# Mutating a nanobody against UPF0215 protein ENV36_03595

The target was UPF0215 protein ENV36_03595, from a Candidatus Bathyarchaeota archaeon.

Target sequence: MFFQRMLQLAAYLKKLQEKLNIESIISIGVDDGKIPPKNLIQRKALLTAVKLKGFSIDNVFLTEITVDGLDATTALIKLLKGKIFDLIFLSGVSFAGFNLIDVKELFNALNKPVIIVADEKPDNLAVKKALKLHFKDWVKRWRIVKKLGRLYRVKIGLYKNPLYFEVSGIHHRKARELIRAFSLFSKAPEPVRIARIIARGLSDY

Starting nanobody, numbered sequentially along the chain: DVQLQASGGGSVQAGGSLRLSCVASQNILSFGNMGWYRQVPGSQRERVALIGKIFSYYAGSVEGRFTISRDNAKNSIYLQMNNLKPEDSAVYYCRASSDDDYWGQGTQVTVSS

Co-folded model of the target and the binder:
Amino acid sequence: MFFQRMLQLAAYLKKLQEKLNIESIISIGVDDGKIPPKNLIQRKALLTAVKLKGFSIDNVFLTEITVDGLDATTALIKLLKGKIFDLIFLSGVSFAGFNLIDVKELFNALNKPVIIVADEKPDNLAVKKALKLHFKDWVKRWRIVKKLGRLYRVKIGLYKNPLYFEVSGIHHRKARELIRAFSLFSKAPEPVRIARIIARGLSDY
Amino acid sequence: DVQLQASGGGSVQAGGSLRLSCVASQNILSFGNMGWYRQVPGSQRERVALIGKIFSYYAGSVEGRFTISRDNAKNSIYLQMNNLKPEDSAVYYCRASSDDDYWGQGTQVTVSS
């Protein structure tokens, strides 16, 4: 029965959150804002990092990154260096178009585990093709994508399609537990969901 | 101010074991993570292991041989080093990270063949 499955899922989630002591975990969720229209003015997009203590918003950090630039990695490192937190959730690696975050560089600079989530299975061959077509520096950008490790899947609640994820500095089994524990109102973990809402809400074009 | 005291180094034959200890002057739960680094003269410090609230990380060269752990009651972290190799010879430093980085004095590990 559907109702019994919902009750079993809720009990599982509560038990997992207690096992993890989730209220003590400080997470960062990262997403970008809307890309501004092409009107011959400087094209910058918002990069938002939301700090959660458990499920409570503790702080929000904001910066701008160049649409289709290569400054997102350095910008995010600068935002987060010296801050107290346990892990980072990223909404993919493509920010403000093809401003790619180098996840290994992020891990090496911050010494914090990084979990990259995506609603859809990444198509890296399509990404490579798009990079070759649109960017003269496509080899440099593609090298960032190639640094990503194995792609994993996790079933979230009663959603038909899985959430896809990659990791840096943390085992995928632990990352799977954290994703499930933090995913309340969508497939996406709450830090990323909230970061998206804030980034889009502040992108006034 | 945070002080870190590293100890447990020494000389050992290849295949042997050592256990490093690092004692902090304050509650280690207040740090974002702690870890062990090592340095051979003329080289940069190399990250060996990290321990945080939700994860442990090991450099590929030591994975399966080294184990990082912590004891919150003793304000300490440990590095259990098994099956030591001559290339593990270095000065080992503990590190605690919060808003600033704090480093211990280091402890020498020497592994003879």
């Amino acid at each position: 029965m559907f109702f019994q499955r919902m009750l079993q899922l809720a009990a599982y989630l509560k038990k997992l959150q207690e096992k993890l002591n989730i209220e003590s975990i400080i997470s960062i969720g990262v997403d970008d804002g809307k890309i501004p229209p092409k009107n011959l003015i400087q094209r910058k997009a918002l990069l938002t990092a939301v700090k959660l203590k458990g499920f409570s918003i503790d702080n929000v950090f904001l910066t701008e990154i160049t649409v289709d630039g290569l400054d997102a990695t350095t910008a995010l490192i600068k935002l987060l260096k010296g801050k107290i937190f346990d892990l980072i959730f990223l909404s993919g690696v493509s920010f403000a178009g093809f401003n790619l975050i180098d996840v290994k560089e992020l891990f090496n600079a911050l010494n914090k585990p990084v979990i990259i989530v995506a609603d859809e299975k990444p198509d890296n061959l399509a990404v490579k093709k798009a990079l070759k077509l649109h960017f003269k520096d496509w080899v440099k950008r593609w090298r960032i994508v190639k640094k990503l490790g194995r792609l994993y899947r996790v079933k979230i609640g009663l959603y038909k399609n899985p959430l896809y994820f990659e990791v840096s500095g943390i085992h995928h089994r632990k990352a799977r537990e954290l994703i499930r524990a933090f995913s309340l109102f969508s497939k996406a973990p709450e830090p990323v969901r909230i970061a998206r809402i804030i980034a889009r809400g502040l992108s006034d074009y | 101010d945070v002080q870190l005291q590293a100890s447990g180094g020494g000389s050992v034959q290849a295949g042997g074991s050592l256990r490093l200890s690092c004692v902090a002057s304050q509650n280690i739960l207040s740090f974002g993570n702690m870890g062990w680094y090592r340095q051979v003269p003329g080289s940069q410090r190399e990250r060996v292991a990290l321990i945080g609230k939700i994860f442990s990380y090991y450099a590929g060269s030591v994975e399966g041989r080294f184990t990082i752990s912590r004891d919150n009651a003793k304000n300490s972290i440990y590095l259990q080093m098994n099956n030591l190799k001559p290339e593990d010879s270095a000065v080992y430093y503990c590190r605690a990270s919060s808003d600033d980085d704090y480093w211990g004095q280091g402890t020498q590990v020497t592994v003879s063949s």

All structures and binding effects described here were computed, not measured.

## Round 1: G32T

The nanobody's G32, in CDR1, only grazed target D86 and K112. With threonine there, predicted affinity rose, and this design became the reference for further mutations. T32 rested against target I84, so its methyl group probably supplied hydrophobic contact that glycine could not.

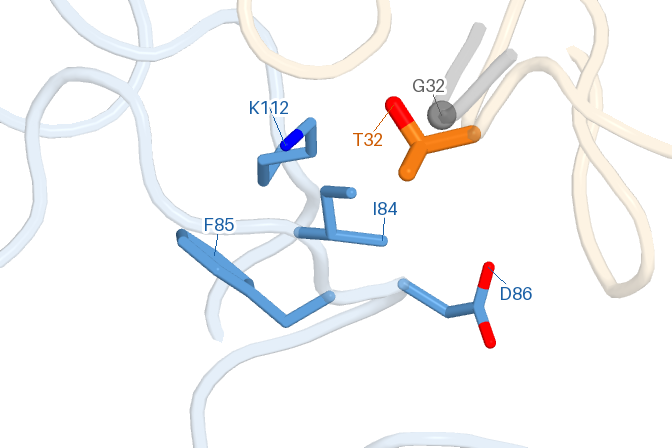
G32T, with the old residue in gray, the new one in orange, and target I84, F85, D86 and K112 in blue. Dashes in these pictures mark polar contacts in a single prediction; the text follows the consensus of the predictions, so the two can differ.

## Round 2: I54L and D99F

In CDR2, I54 lay against target I25, L87 and L178, while D99 in CDR3 brushed target G82 and I84. Predicted affinity fell sharply, and the pair was dropped. L54 kept those partners and added target D86, and F99 remained peripheral, so the contacts did not explain the loss.

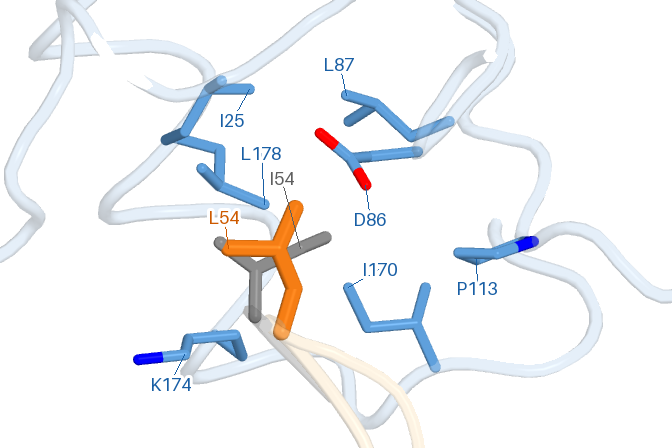
I54L among target I25, D86, L87 and L178.

## Round 3: S97Q

S97, in CDR3, had no consistent contact with the target. The predicted effect of glutamine was positive, and it joined the reference. Q97 hydrogen-bonded to the backbone of target L110, which the shorter serine presumably could not reach.

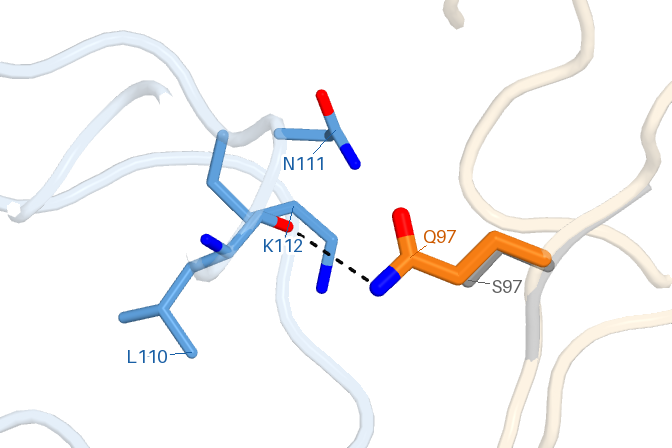
S97Q beside target L110, N111 and K112.

## Round 4: N33H and I54K

CDR1's N33 hydrogen-bonded to the backbone of target N111, and I54 touched target I25 and L87. Together the mutations brought a large fall in predicted affinity, and neither was kept. The variant could not be placed reliably on the target. A charge among hydrophobic residues or a disrupted hydrogen bond could each have contributed.

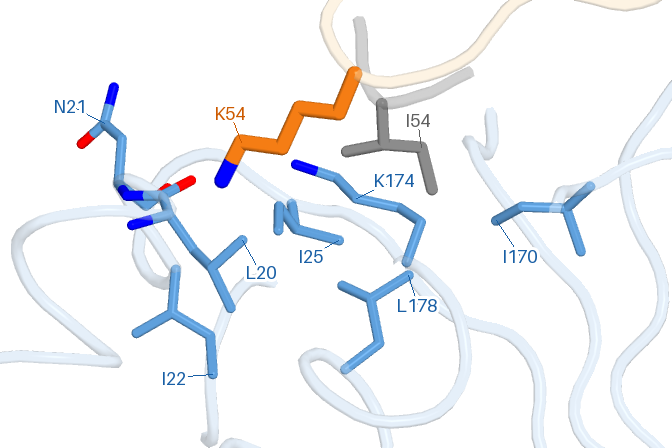
I54K overlaid on the reference pose, near target I22, I25, K174 and L178.

## Round 5: F55N and R95K

F55 in CDR2 leaned on target P113 and I170, while R95 in CDR3 skimmed target N111. Predicted affinity rose, and both mutations were carried forward.

N55 still touched target I170 and gained a hydrogen bond to the backbone of target G169. Elsewhere, the binder's T32 formed a hydrogen bond with target K112, and its Y57 met target G169. The new polar contacts may have helped, although neither mutation was tested alone and K95 stayed marginal.

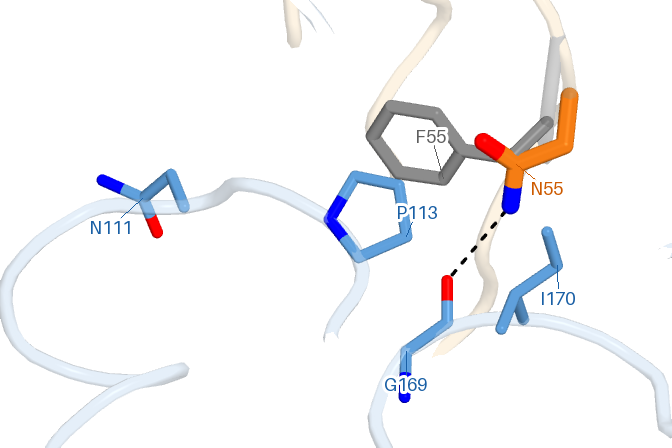
F55N with target P113, G169 and I170.

## Round 6: Q97V

Q97 held CDR3's hydrogen bond to the backbone of target L110. Valine had a strongly negative predicted effect, so glutamine stayed. V97 found no lasting partner. As with serine, this suggested that the position needed both reach and a hydrogen-bonding tip.

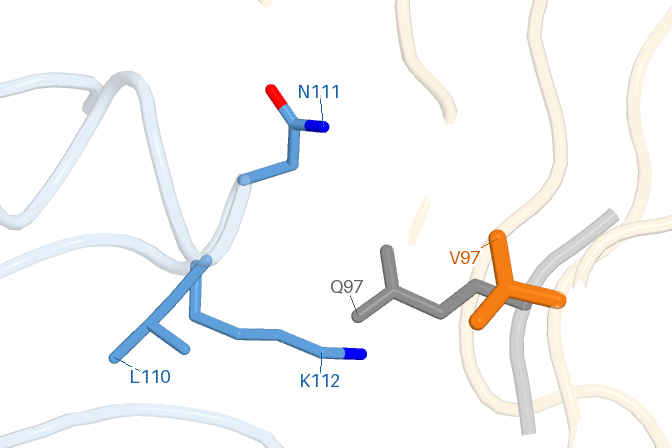
Q97V next to target L110, N111 and K112.

## Round 7: T32K

T32 in CDR1 contacted target I84 and hydrogen-bonded to target K112. Predicted affinity fell steeply with lysine, leaving the reference unchanged.

K32 bonded to the backbone of target G82 and used its own backbone to bond to target K112. However, it lost the packing against target I84, and the binder's Q97 lost its bond to target L110. Those losses apparently outweighed the new bonds.

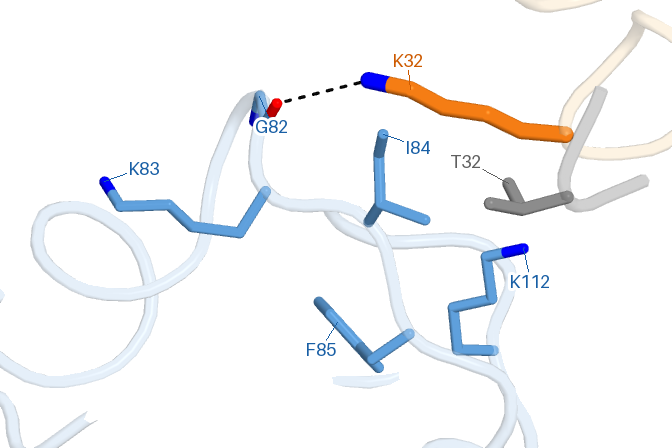
T32K alongside target G82, I84 and K112.

## Round 8: N33I, K53L and Y57G

N33 bonded to the backbone of target N111. In CDR2, K53 bonded to the backbone of target S24 and formed a salt bridge with target D86, while Y57 lay against target F107 and G169.

The predicted effect was strongly negative, and all three were discarded. No dependable binding arrangement emerged. Removing two polar anchors and an aromatic ring was plausibly too much, though their costs could not be separated.

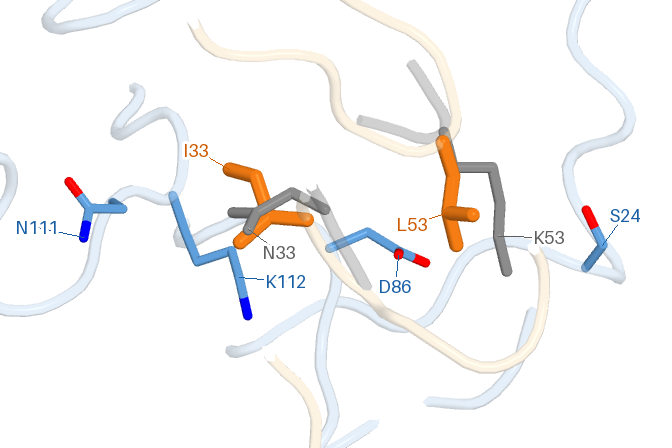
K53L and N33I superimposed on the reference pose, with target S24, D86 and N111.

## Round 9: I54R

I54 sat against the hydrophobic side chains of target I25 and L87. Arginine caused a steep fall in predicted affinity and was rejected. The modelled complex was too uncertain to read, but a long, charged side chain probably suited this nonpolar patch poorly.

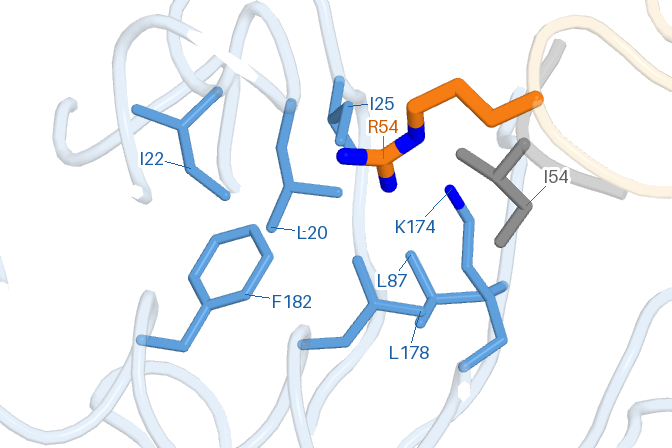
I54R laid onto the reference pose, near target I25, L87, K174 and L178.

## Round 10: I54P and N55H

Within CDR2, I54 touched target I25 and L87, and N55 engaged target I170 and the G169 backbone. Predicted affinity fell far below that of the reference, which was retained. There was no trustworthy pose to inspect. Proline may have distorted the loop, or histidine may have broken the backbone bond.

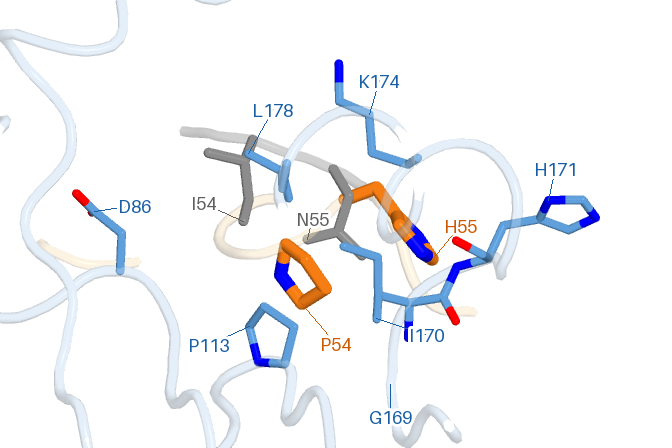
I54P and N55H overlaid on the reference pose, with target P113, G169, I170 and L178.

## Round 11: I54V, D99E and D100R

I54 contacted target I25 and L87. In CDR3, D99 grazed target G82 and I84, and D100 had no regular partner. The combined predicted effect was positive, and all three mutations entered the reference.

V54 touched target I25 and L178, E99 reached target I84, and R100 stayed unengaged. The binder's K53 gained contact with target I25, as did its N55 with target P113. Meanwhile, K53 lost its salt bridge to target D86, and framework Y37 lost its hydrogen bond to target N111. Closer packing may have compensated, but no single mutation could be credited.

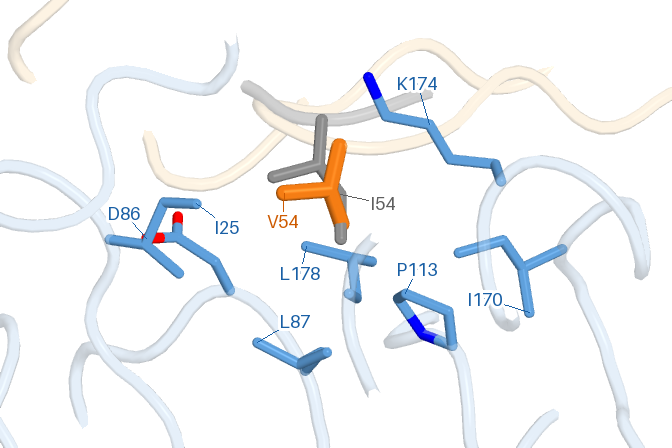
I54V among target I25, L87 and L178.

## Round 12: L50G, Q97S and S98W

L50 in CDR2 rested on target F107 and N111. In CDR3, Q97 bonded to the backbone of target L110, and S98 brushed target I84. Predicted affinity fell heavily, and the set was abandoned.

G50 and S97 both lost their hold on the target. W98 met target I84 while E99 left it, and K53 regained its salt bridge. These gains seemingly could not replace the missing packing and hydrogen bond.

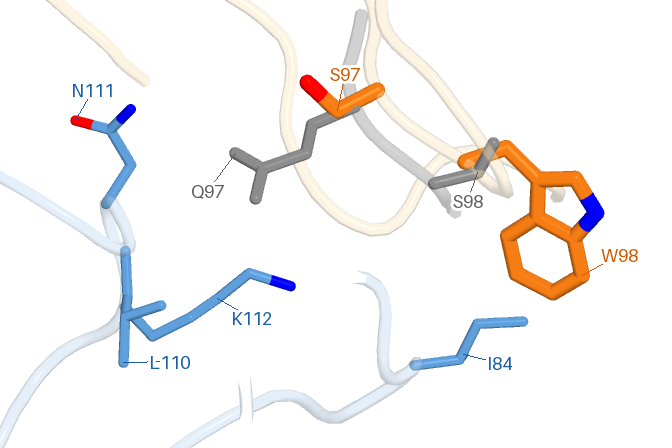
S98W and Q97S with target I84, L110, N111 and K112.

## Round 13: Y57P, K95F and S98V

Y57 in CDR2 contacted target F107 and G169, while CDR3's K95 and S98 skimmed target N111 and I84, respectively. Predicted affinity was essentially unchanged, and the reference stood.

P57 kept tyrosine's partners, and F95 and V98 remained peripheral. The binder's Y37 recovered its hydrogen bond and V54 reached target I170, but L50, K53 and E99 each lost some packing. The changes may have cancelled out.

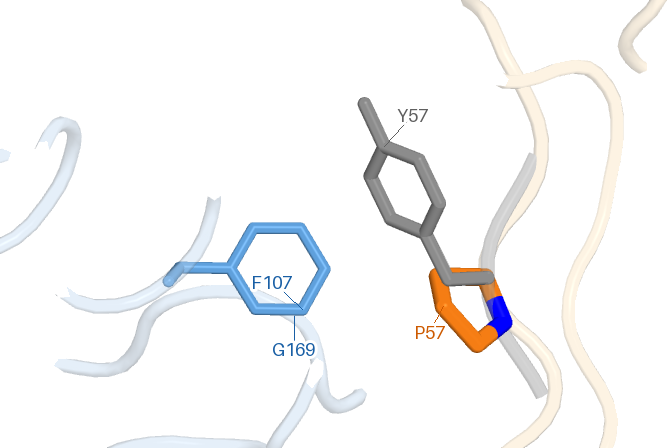
Y57P beside target F107 and G169.

## Round 14: T32N, N55H and S98G

T32 touched target I84 and bonded to target K112. N55 contacted target P113 and I170 and bonded to the G169 backbone, while S98 grazed target I84. The trio's predicted effect was strongly negative, so none was adopted.

N32 still touched both partners, but its hydrogen bond moved to the backbone of target K83. H55 kept the packing without the hydrogen bond. Losing the original bonds may have been costly, even though the binder's K53 recovered its salt bridge.

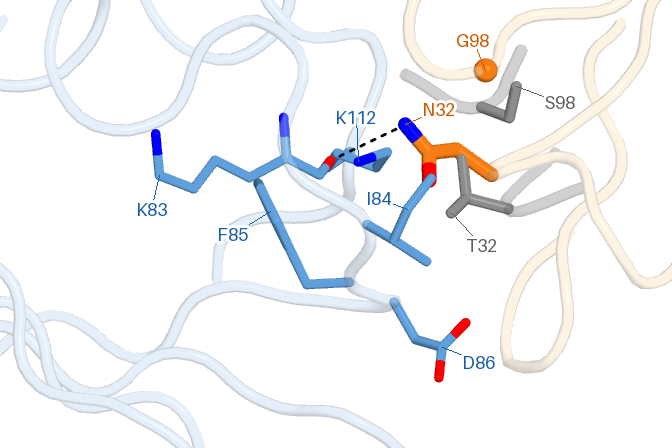
T32N and S98G near target K83, I84 and K112.

## Round 15: L50A

L50, in CDR2, lay across target F107 and N111. Predicted affinity fell with alanine, and leucine was kept. A50 made only glancing contact with target N111, suggesting that a methyl group was too short to reach the ring of target F107.

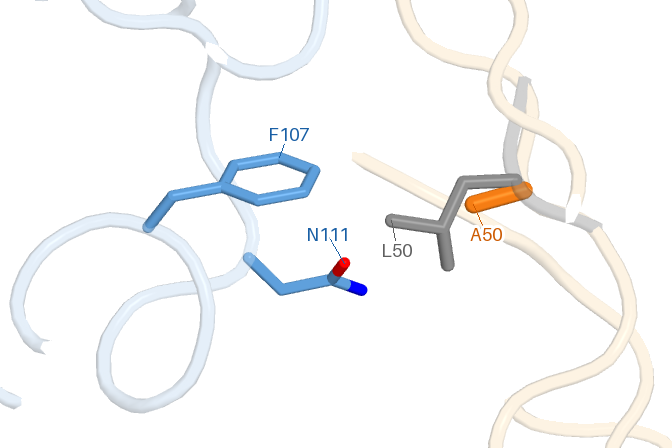
L50A with target F107 and N111.

## Round 16: L50R

The same leucine, against target F107 and N111, became arginine. A large fall in predicted affinity followed, and the reference remained. The variant's placement was unreliable, but a bulky, charged group was probably a poor substitute for leucine's compact hydrophobic fit.

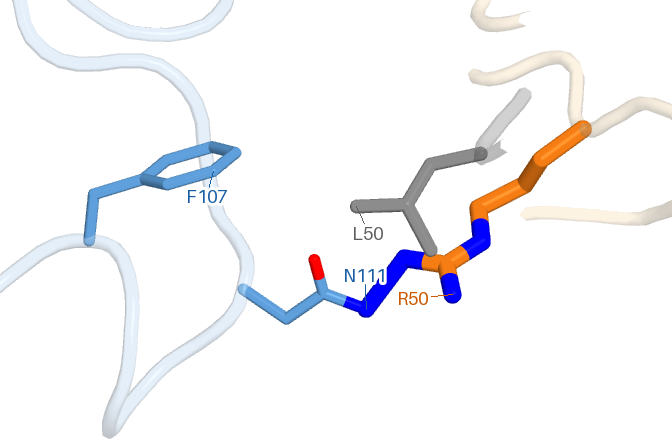
L50R with target F107 and N111.

## Round 17: V54E

V54 in CDR2 nestled against target I25 and L178. Glutamate's predicted effect was strongly negative, so valine stayed. No convincing complex was obtained. Since arginine had also fared badly here, the likely problem was burying a charge of either sign.

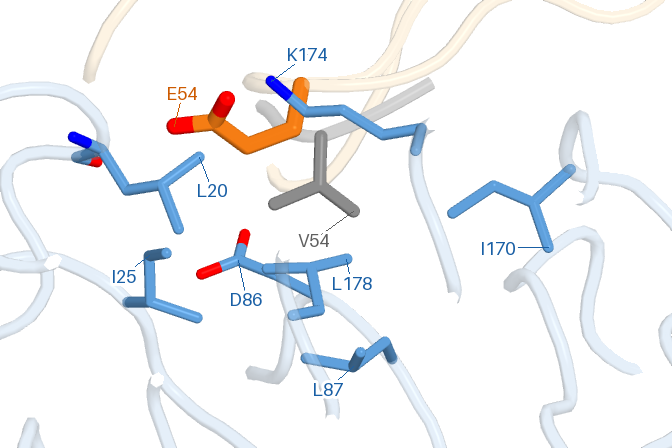
V54E superimposed on the reference pose, among target I25, D86, L87 and L178.

## The final design

The best design was the reference from round 11, carrying G32T, I54V, F55N, R95K, S97Q, D99E and D100R. Its predicted affinity was far above that of the starting nanobody, and its interface was modelled with confidence.

Final sequence: DVQLQASGGGSVQAGGSLRLSCVASQNILSFTNMGWYRQVPGSQRERVALIGKVNSYYAGSVEGRFTISRDNAKNSIYLQMNNLKPEDSAVYYCKAQSERDYWGQGTQVTVSS

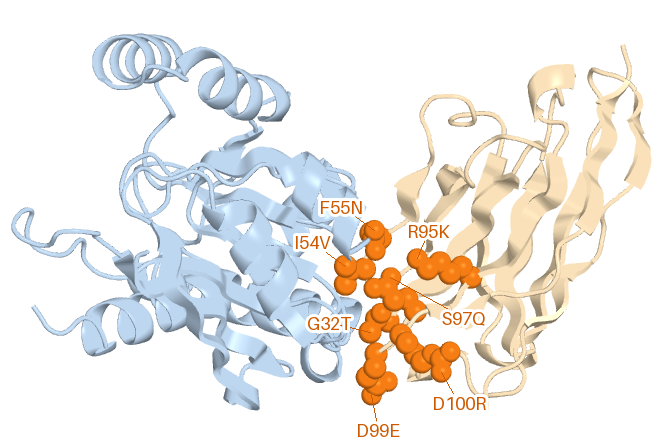
The final complex, with the target in pale blue, the binder in pale orange and the mutated side chains as orange spheres.

## What this target wants from a binder

The predictions favored well-fitted hydrophobic side chains in CDR2: leucine at 50 against target F107, and a compact, beta-branched residue such as valine at 54 against target I25 and L178. Threonine at 32 suited its mixed surroundings, touching target I84 while bonding to target K112.

They also favored polar side chains that reached the target's backbone: binder N33 to target N111, K53 to S24, N55 to G169, and Q97 to L110. Of these, only Q97 was tested in isolation. Framework R47, never mutated, engaged target F107, N108 and N111, and the binder's Y57 and E99 added packing. Positions 57, 95 and 98 tolerated one joint replacement.

The predictions argued against charge at 54, alanine or arginine at 50, lysine at 32, and short side chains at 97. A salt bridge to target D86 appeared dispensable, and its return did not rescue variants that had lost hydrogen bonds elsewhere.